User: The target is an ArdB family antirestriction protein from Yersinia: MTNLANNIQTASTVTAIKVPNYQRMDIFPLLFGARHIKGEALIYGHMRKFCTAYNGGHWVIFRLSNGGAYLRPDMETARMGVTSNYFDAEISGDAAGIIVTLYALNVLMWEASGNDNEVLLQRLTNNYDWLKDYASEHSERGFIYRAID
The starting minibinder is: SEEEIRKKVAKAIEELIEALEEAVEESEGEDKEEYEEYLKEAKKLLKKFKKGYGLNRYILVKIYMAAYKNNKKLKRKLKRLNKLYDEYLEMQ

Co-folded model of the target and the binder:
């Protein structure tokens, strides 16, 4: 084996598979639990906040080999601005989807903690960590991590 | 104003740091090591926030989960901080 750390990281690289349309309604509760309606709305709301060119459209859902999921807008690229992090860059729609999914999960994690909902909090935290692990090997990881920093 | 809410948020982070210092002092073993790491992270959050950055609230969730059953003071400080930060975000 070449570099052991590189080979281990490569061999355990998280992959993403597009979810077929007939399975979409199964993913939202898996990702957000009972709060999936608000979770979906939070994804779209953060996209509107961060990307002035975003005007709706169909979102594709991806399942991650580690158990996570995220949504991707139907945009090849997106100019994303996150003022609180001094982030402003042109990135792929895929990276944008990862960013806004992480933001939605974090909002719901705090809602769950405020309600002492331990089961939901654990689900949301797991999904956040799984998506963040995927993002750590993403070609745009530098942009993603700056945006969520 | 935005300046006023940022001051309240910074003070809430300082109060969280004080509660973490107490948690470190009052704990032993693995619990103490865990709280020491969170104390270090909370100080980093305050430093970045004072430089004008937002808060990465992921570490705050981790502290909340550690404090959930055993430290009501930390839990209260985290809820206060989170509420204030939500107010800050609504003003942006």
């Amino acid at each position: 084996m070449t570099n052991l750390a590189n080979n281990i990281q490569t061999a355990s690289t998280v992959t993403a598979i597009k979810v077929p349309n007939y399975q979409r309604m199964d993913i939202f509760p898996l990702l957000f639990g009972a709060r999936h309606i608000k979770g979906e709305a939070l994804i779209y709301g953060h996209m509107r906040k961060f990307c002035t060119a975003y005007n709706g459209g169909h979102w594709v859902i991806f399942r991650l080999s580690n158990g996570g999921a995220y949504l991707r807008p139907d945009m090849e690229t997106a100019r994303m601005g996150v003022t609180s992090n001094y982030f402003d860059a042109e990135i792929s729609g895929d990276a944008a989807g990862i960013i806004v999914t992480l933001y939605a999960l974090n909002v719901l994690m705090w809602e769950a903690s405020g309600n002492d909902n331990e089961v939901l909090l654990q689900r949301l935290t797991n999904n956040y960590d799984w998506l963040k692990d995927y993002a750590s090997e993403h070609s745009e990881r530098g942009f993603i991590y700056r945006a969520i920093d | 104003s935005e300046e006023e809410i940022r001051k309240k948020v910074a003070k809430a982070i300082e109060e969280l740091i004080e509660a973490l210092e107490e948690a470190v002092e009052e704990s032993e073993g693995e619990d103490k090591e865990e709280y020491e790491e969170y104390l270090k992270e909370a100080k980093k959050l305050l430093k970045k926030f004072k430089k004008g950055y937002g808060l990465n609230r992921y570490i705050l969730v981790k502290i909340y989960m550690a404090a959930y059953k055993n430290n009501k003071k930390l839990k209260r400080k985290l809820k206060r901080l989170n509420k204030l930060y939500d107010e800050y975000l609504e003003m942006q």
Where do they meet?

Expert: The binder's third and fourth helices lie against a largely helical target surface that includes Trp110, Leu121 and the acidic Asp116 and Asp129. A binder loop reaches the target's Ser84, Tyr86 and Asp149. All structures and outcomes here are model predictions, and experiments might show otherwise.

User: Binder Lys79, in helix 4, forms a salt bridge with target Asp116. Would Lys79Thr strengthen the grip?

Expert: No, the predicted grip weakens. Threonine makes no steady contact, probably being too short, and lacks the charge to pair with aspartate.

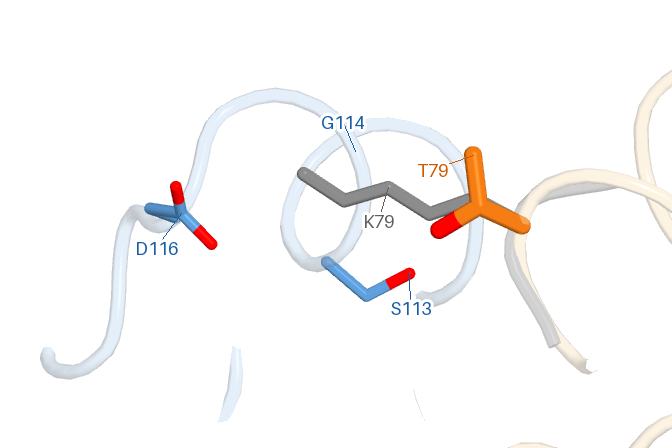
Lys79Thr near target Ser113, Gly114 and Asp116, with the old side chain gray, the new one orange and target residues blue. Dashes in these pictures mark polar contacts in a single prediction; only those that persist from model to model count as bonds in the text.

User: In helix 3, binder Arg57 packs against target Trp110 and hydrogen-bonds to it through the backbone. How does the Arg57Ala variant compare?

Expert: Predicted binding is about the same. Alanine still touches Trp110, and binder Asn56 gains hydrogen bonds to target Asn106 and Ile148. Arginine's long side chain seems dispensable.

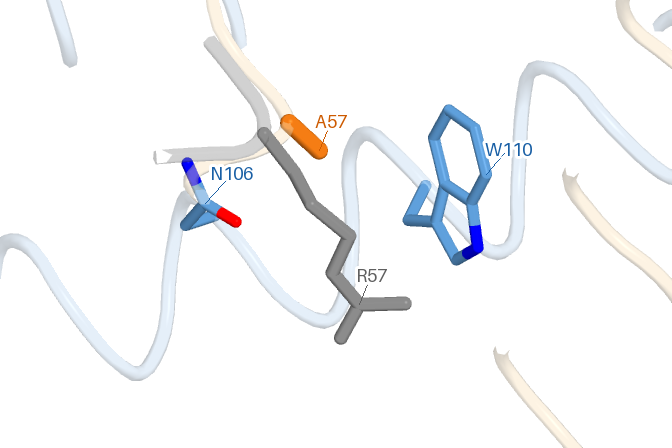
Arg57Ala beside target Asn106 and Trp110.

User: Binder Leu60 rests on target Trp110, and Met65 on target Leu121 and Thr125. Would Leu60Ala with Met65Leu destabilise the complex?

Expert: Yes, it is likely destabilised. Ala60 still meets Trp110, but Leu65 has no steady partner. Reduced hydrophobic packing at either position could be responsible.

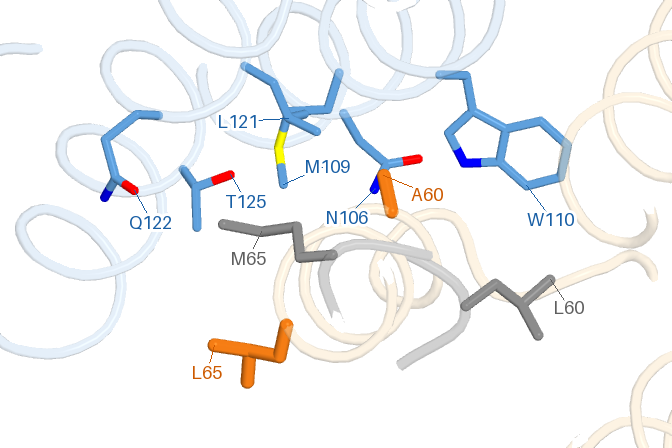
Leu60Ala and Met65Leu with target Trp110, Leu121 and Thr125.

User: Asn56, in the binder's loop, lies against target Asp149. Would Asn56Ser tighten binding?

Expert: No, predicted binding weakens. The shorter serine only grazes Asp149, and binder Arg57 loses its backbone hydrogen bond, so asparagine may help seat the loop.

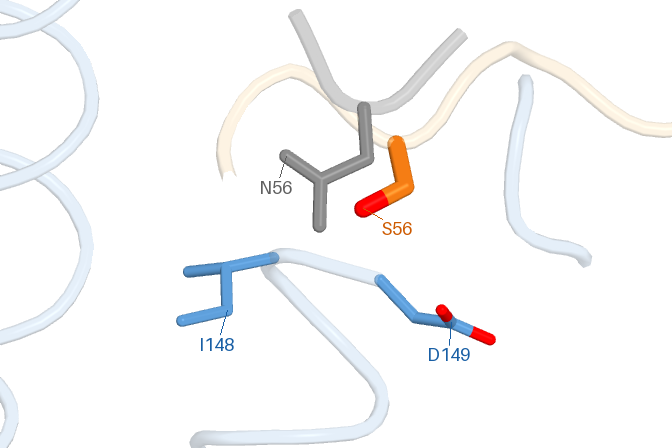
Asn56Ser near target Ile148 and Asp149.

User: Binder Asp86, in helix 4, has no steady target contact. How does Asp86Asn fare?

Expert: It is predicted to bind far more tightly and becomes the current lead. Asn86 hydrogen-bonds to target Trp110, which also gains a backbone hydrogen bond from binder Asn82 and packing from binder Tyr85, though some hydrogen bonds elsewhere disappear. Removing a negative charge plausibly helps helix 4 settle against this acidic surface.

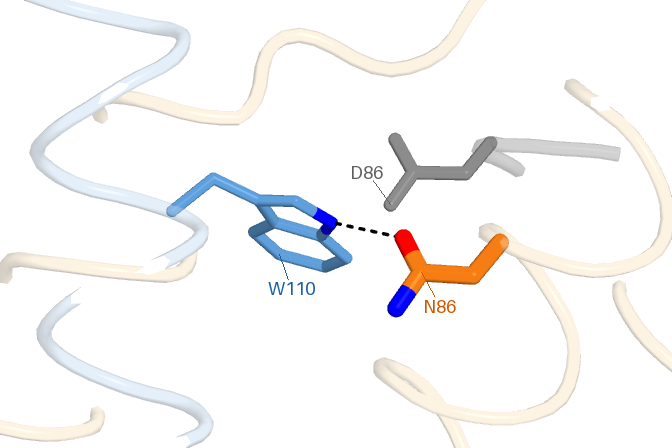
Asp86Asn beside target Trp110.

User: Binder Tyr58 packs on target Met109 and Tyr128 and hydrogen-bonds to Asp129, while binder Asn82 holds target Trp110. Would Tyr58Met with Asn82Leu destabilise the complex?

Expert: Yes, the predicted loss is large, and no reliable binding arrangement emerges. Both new side chains lack the old hydrogen-bonding groups, but their effects cannot be separated.

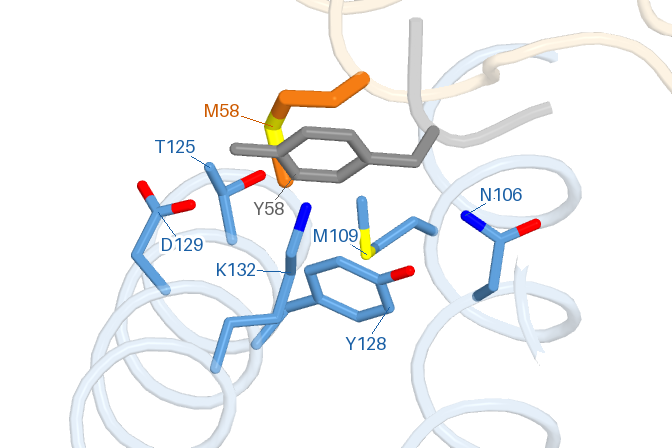
Tyr58Met with target Met109, Tyr128 and Asp129.

User: Binder Lys48, in helix 2, pairs with target Asp149. Binder Tyr64 packs on target Ser113 and Leu121 and hydrogen-bonds to Asp116. Would Lys48His with Tyr64Phe strengthen the grip?

Expert: No, the modelled grip is much weaker. His48 loses the salt bridge, and Phe64 keeps the packing but has no hydroxyl for Asp116. Either lost link to an aspartate could matter.

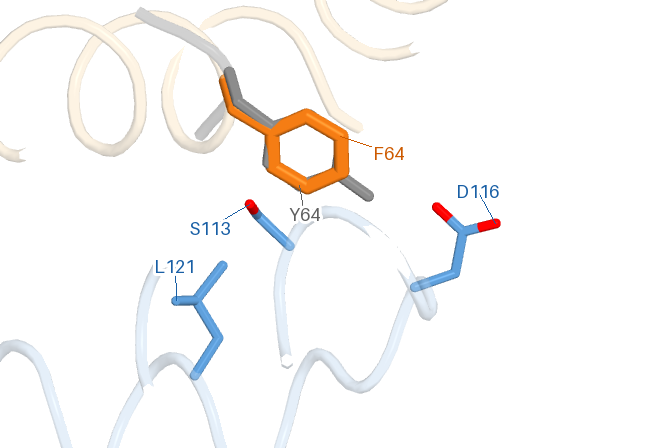
Tyr64Phe with target Ser113, Asp116 and Leu121.

User: Binder Lys51 grazes target Tyr86, and Arg57 rests on target Trp110. How does Lys51Asp with Arg57Ile compare with the current lead?

Expert: Predicted binding is similar, so the lead stays. Asp51 remains peripheral, while Ile57 adds packing on target Asn106. Lost contacts from binder Tyr58 and Tyr68 may offset that gain.

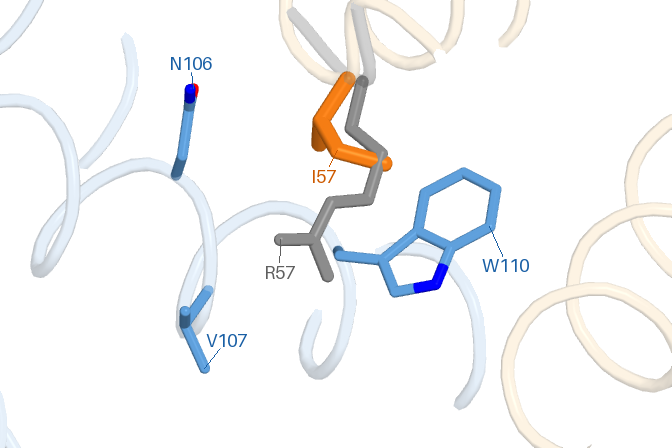
Arg57Ile with target Asn106, Val107 and Trp110.

User: The binder's loop residue Tyr53 covers target Asn85 and Tyr86. Would Tyr53His, with Arg57Lys beside target Trp110, destabilise the complex?

Expert: Yes, stability is predicted to fall. Lys57 touches target Asn106 and Trp110, but His53 keeps only Tyr86, and the backbone hydrogen bond between binder Gly54 and target Ser84 goes. The smaller ring may support the loop less well.

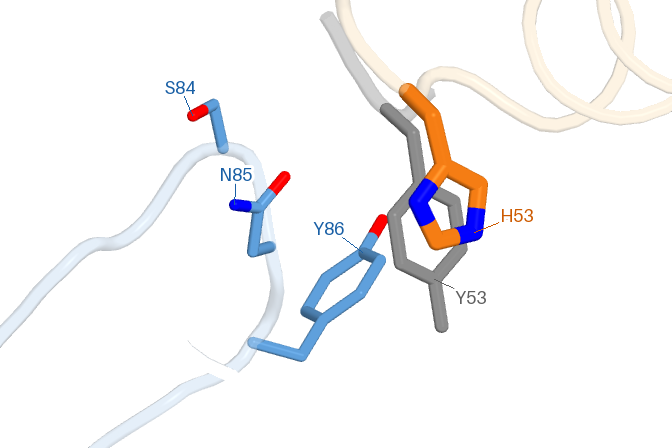
Tyr53His with target Ser84, Asn85 and Tyr86.

User: Binder Tyr64 spans target Ser113, Asp116 and Leu121, and Asn82 bonds to target Trp110's backbone. Would Tyr64Ser with Asn82Tyr improve the hold?

Expert: No, the predicted hold is far weaker. Both new residues hydrogen-bond to target Ser113, and Tyr82 packs on Trp110, Ser113 and Gly114. That apparently cannot make up for what is lost, including position 64's reach to Leu121 and Asp116.

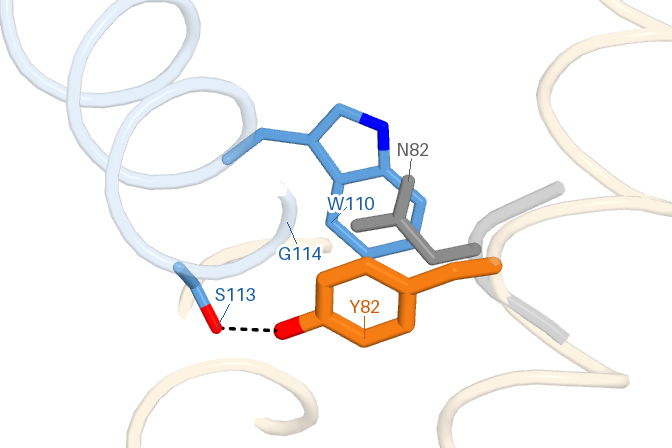
Asn82Tyr with target Trp110, Ser113 and Gly114.

User: Binder Val61 nestles among target Met109, Trp110 and Leu121. How does Val61Ser fare alongside Tyr53His, at the loop's contact with target Asn85 and Tyr86?

Expert: It binds much more weakly in the model. Ser61 keeps only Met109, and His53 only Tyr86. A small polar residue probably suits this greasy patch poorly, although the histidine may share the blame.

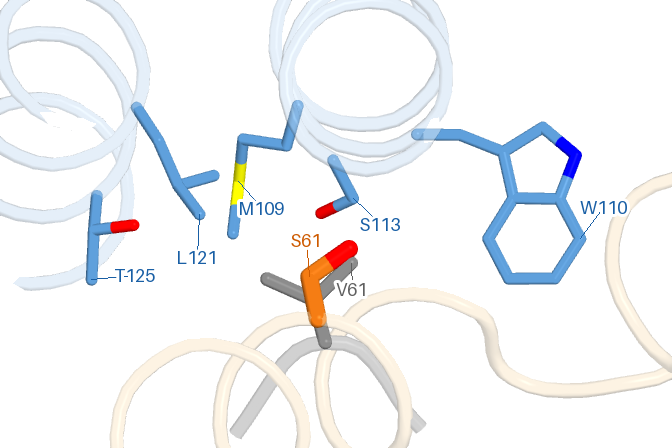
Val61Ser with target Met109, Trp110 and Leu121.

User: In the current lead, binder Arg57 touches target Trp110, while Leu78 in helix 4 has no steady contact. Would Arg57Lys with Leu78Phe destabilise the complex?

Expert: No, it is likely stabilised, and this variant becomes the current lead. Lys57 adds target Asn106, and Phe78 packs against target Trp110 and Ser113. The larger ring plausibly fills a gap, though neither edit is tested alone.

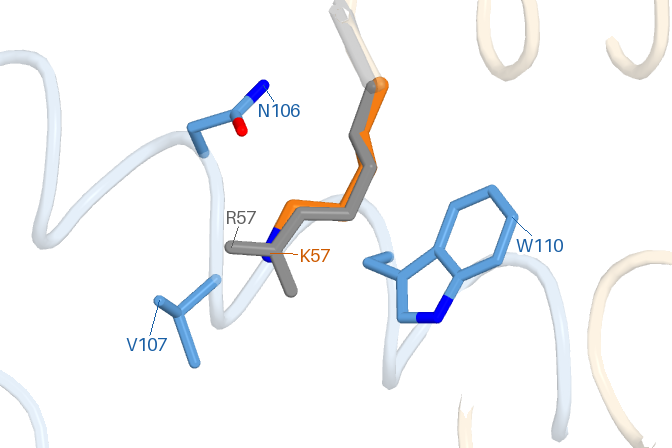
Arg57Lys with target Asn106, Val107 and Trp110.

User: Binder Asn82 still packs on target Trp110 and bonds to its backbone. Would Asn82Gln strengthen binding?

Expert: No, predicted binding stays roughly level, and the lead is unchanged. The longer amide keeps both interactions and adds a hydrogen bond to target Ser113, with no evident benefit.

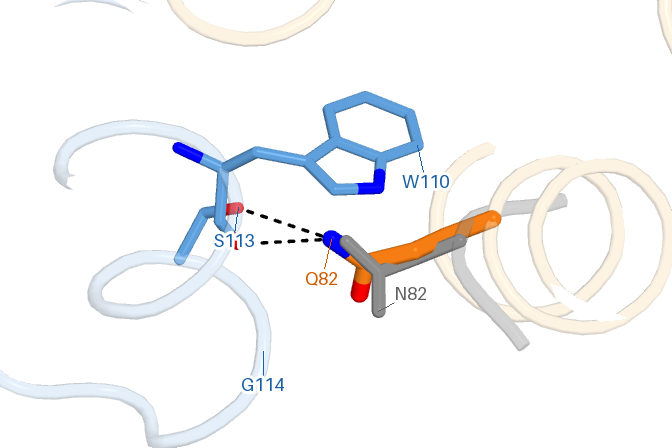
Asn82Gln with target Trp110, Ser113 and Gly114.

User: Binder Lys57 lies against target Asn106 and Trp110. How does Lys57Phe compare?

Expert: It is predicted to bind more tightly and becomes the current lead. Phe57 keeps both partners, adds target Val107 and makes a backbone hydrogen bond to Asn106. Binder Asn56 now bonds to target Asn106, Tyr128 and Ile148, though binder Lys62 loses its salt bridge to target Asp129. A broad ring probably covers this patch better than the non-aromatic side chains do.

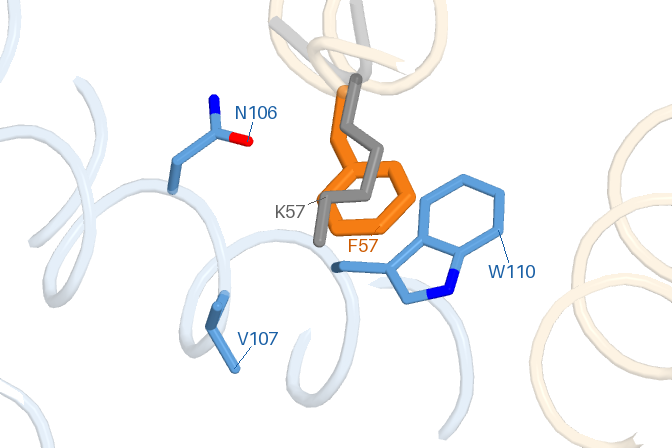
Lys57Phe with target Asn106, Val107 and Trp110.

User: Binder Val61 contacts target Met109, Trp110 and Leu121, and Met65 contacts target Leu121 and Gln122. Would Val61Ile with Met65Glu destabilise the complex?

Expert: No, stability likely stays about the same, and the lead remains. The binder shifts, leaving Ile61 on target Thr125 and Glu65 without a steady partner. New backbone hydrogen bonds from binder Leu55 to target Asn106 and Trp110 may compensate.

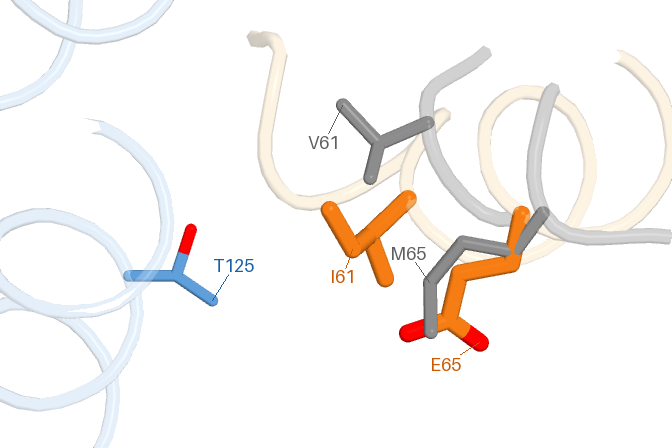
Val61Ile and Met65Glu near target Thr125, with the old binder laid onto the new pose.

User: Binder Lys62 now only brushes target Asp129, and Leu81 brushes target Trp110. Would Lys62His with Leu81Tyr strengthen the grip?

Expert: No, the predicted grip weakens greatly. His62 barely reaches target Thr125 and Asp129. Tyr81 packs on Trp110, but binder Val61 loses that contact, and binder Lys75 loses its salt bridge to target Asp116. Crowding by the tyrosine is possible, as is a cost from removing lysine's charge.

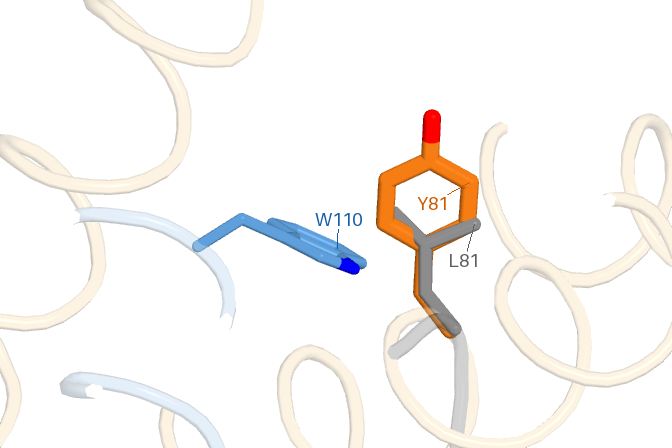
Leu81Tyr beside target Trp110.

User: How does Asn82Phe compare, replacing the binder amide that packs on target Trp110 and bonds to its backbone?

Expert: Predicted binding is about equal, so the lead stands. Phe82 gives up the hydrogen bond but packs on target Trp110 and Gly114, apparently an even trade. This tolerance hints that the tyrosine edits at 58 and 64 drove the earlier losses involving position 82.

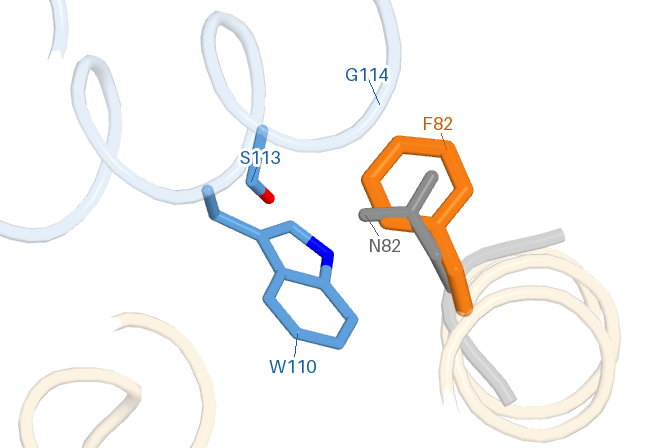
Asn82Phe with target Trp110, Ser113 and Gly114.

User: Which design is best overall, and what does this target want?

Expert: The best carries Arg57Phe, Leu78Phe and Asp86Asn, and is predicted to bind far better than the start: SEEEIRKKVAKAIEELIEALEEAVEESEGEDKEEYEEYLKEAKKLLKKFKKGYGLNFYILVKIYMAAYKNNKKLKRKFKRLNKLYNEYLEMQ

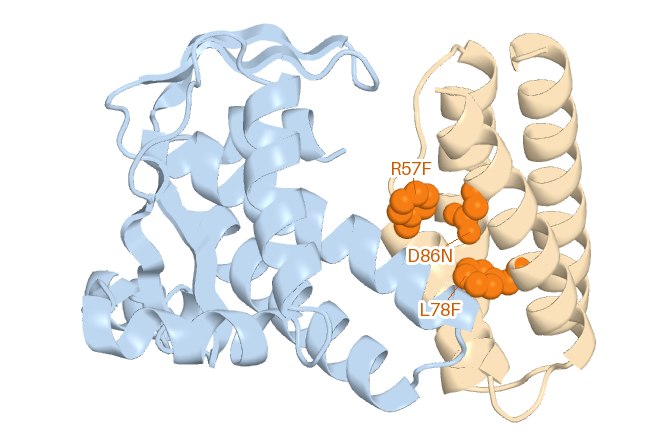
The final complex, with the target pale blue, the binder pale orange and side chains that differ from the start as orange spheres.

The predictions favor surrounding target Trp110, with phenylalanine at binder positions 57 and 78, a hydrophobic residue at 61 and a neutral amide at 86. Position 82 accepts asparagine, glutamine or phenylalanine. They also favor giving the target's aspartates partners: binder Lys79 and Tyr64 for Asp116, Tyr58 for Asp129 and Lys48 for Asp149. In the binder's loop, Tyr53 and Asn56 appear worth keeping.

They argue against aspartate at binder position 86 and against shortening Lys79 or Asn56. On the less certain evidence of paired edits, they also discourage replacing the interface tyrosines, putting serine at 61 or adding bulk at 81.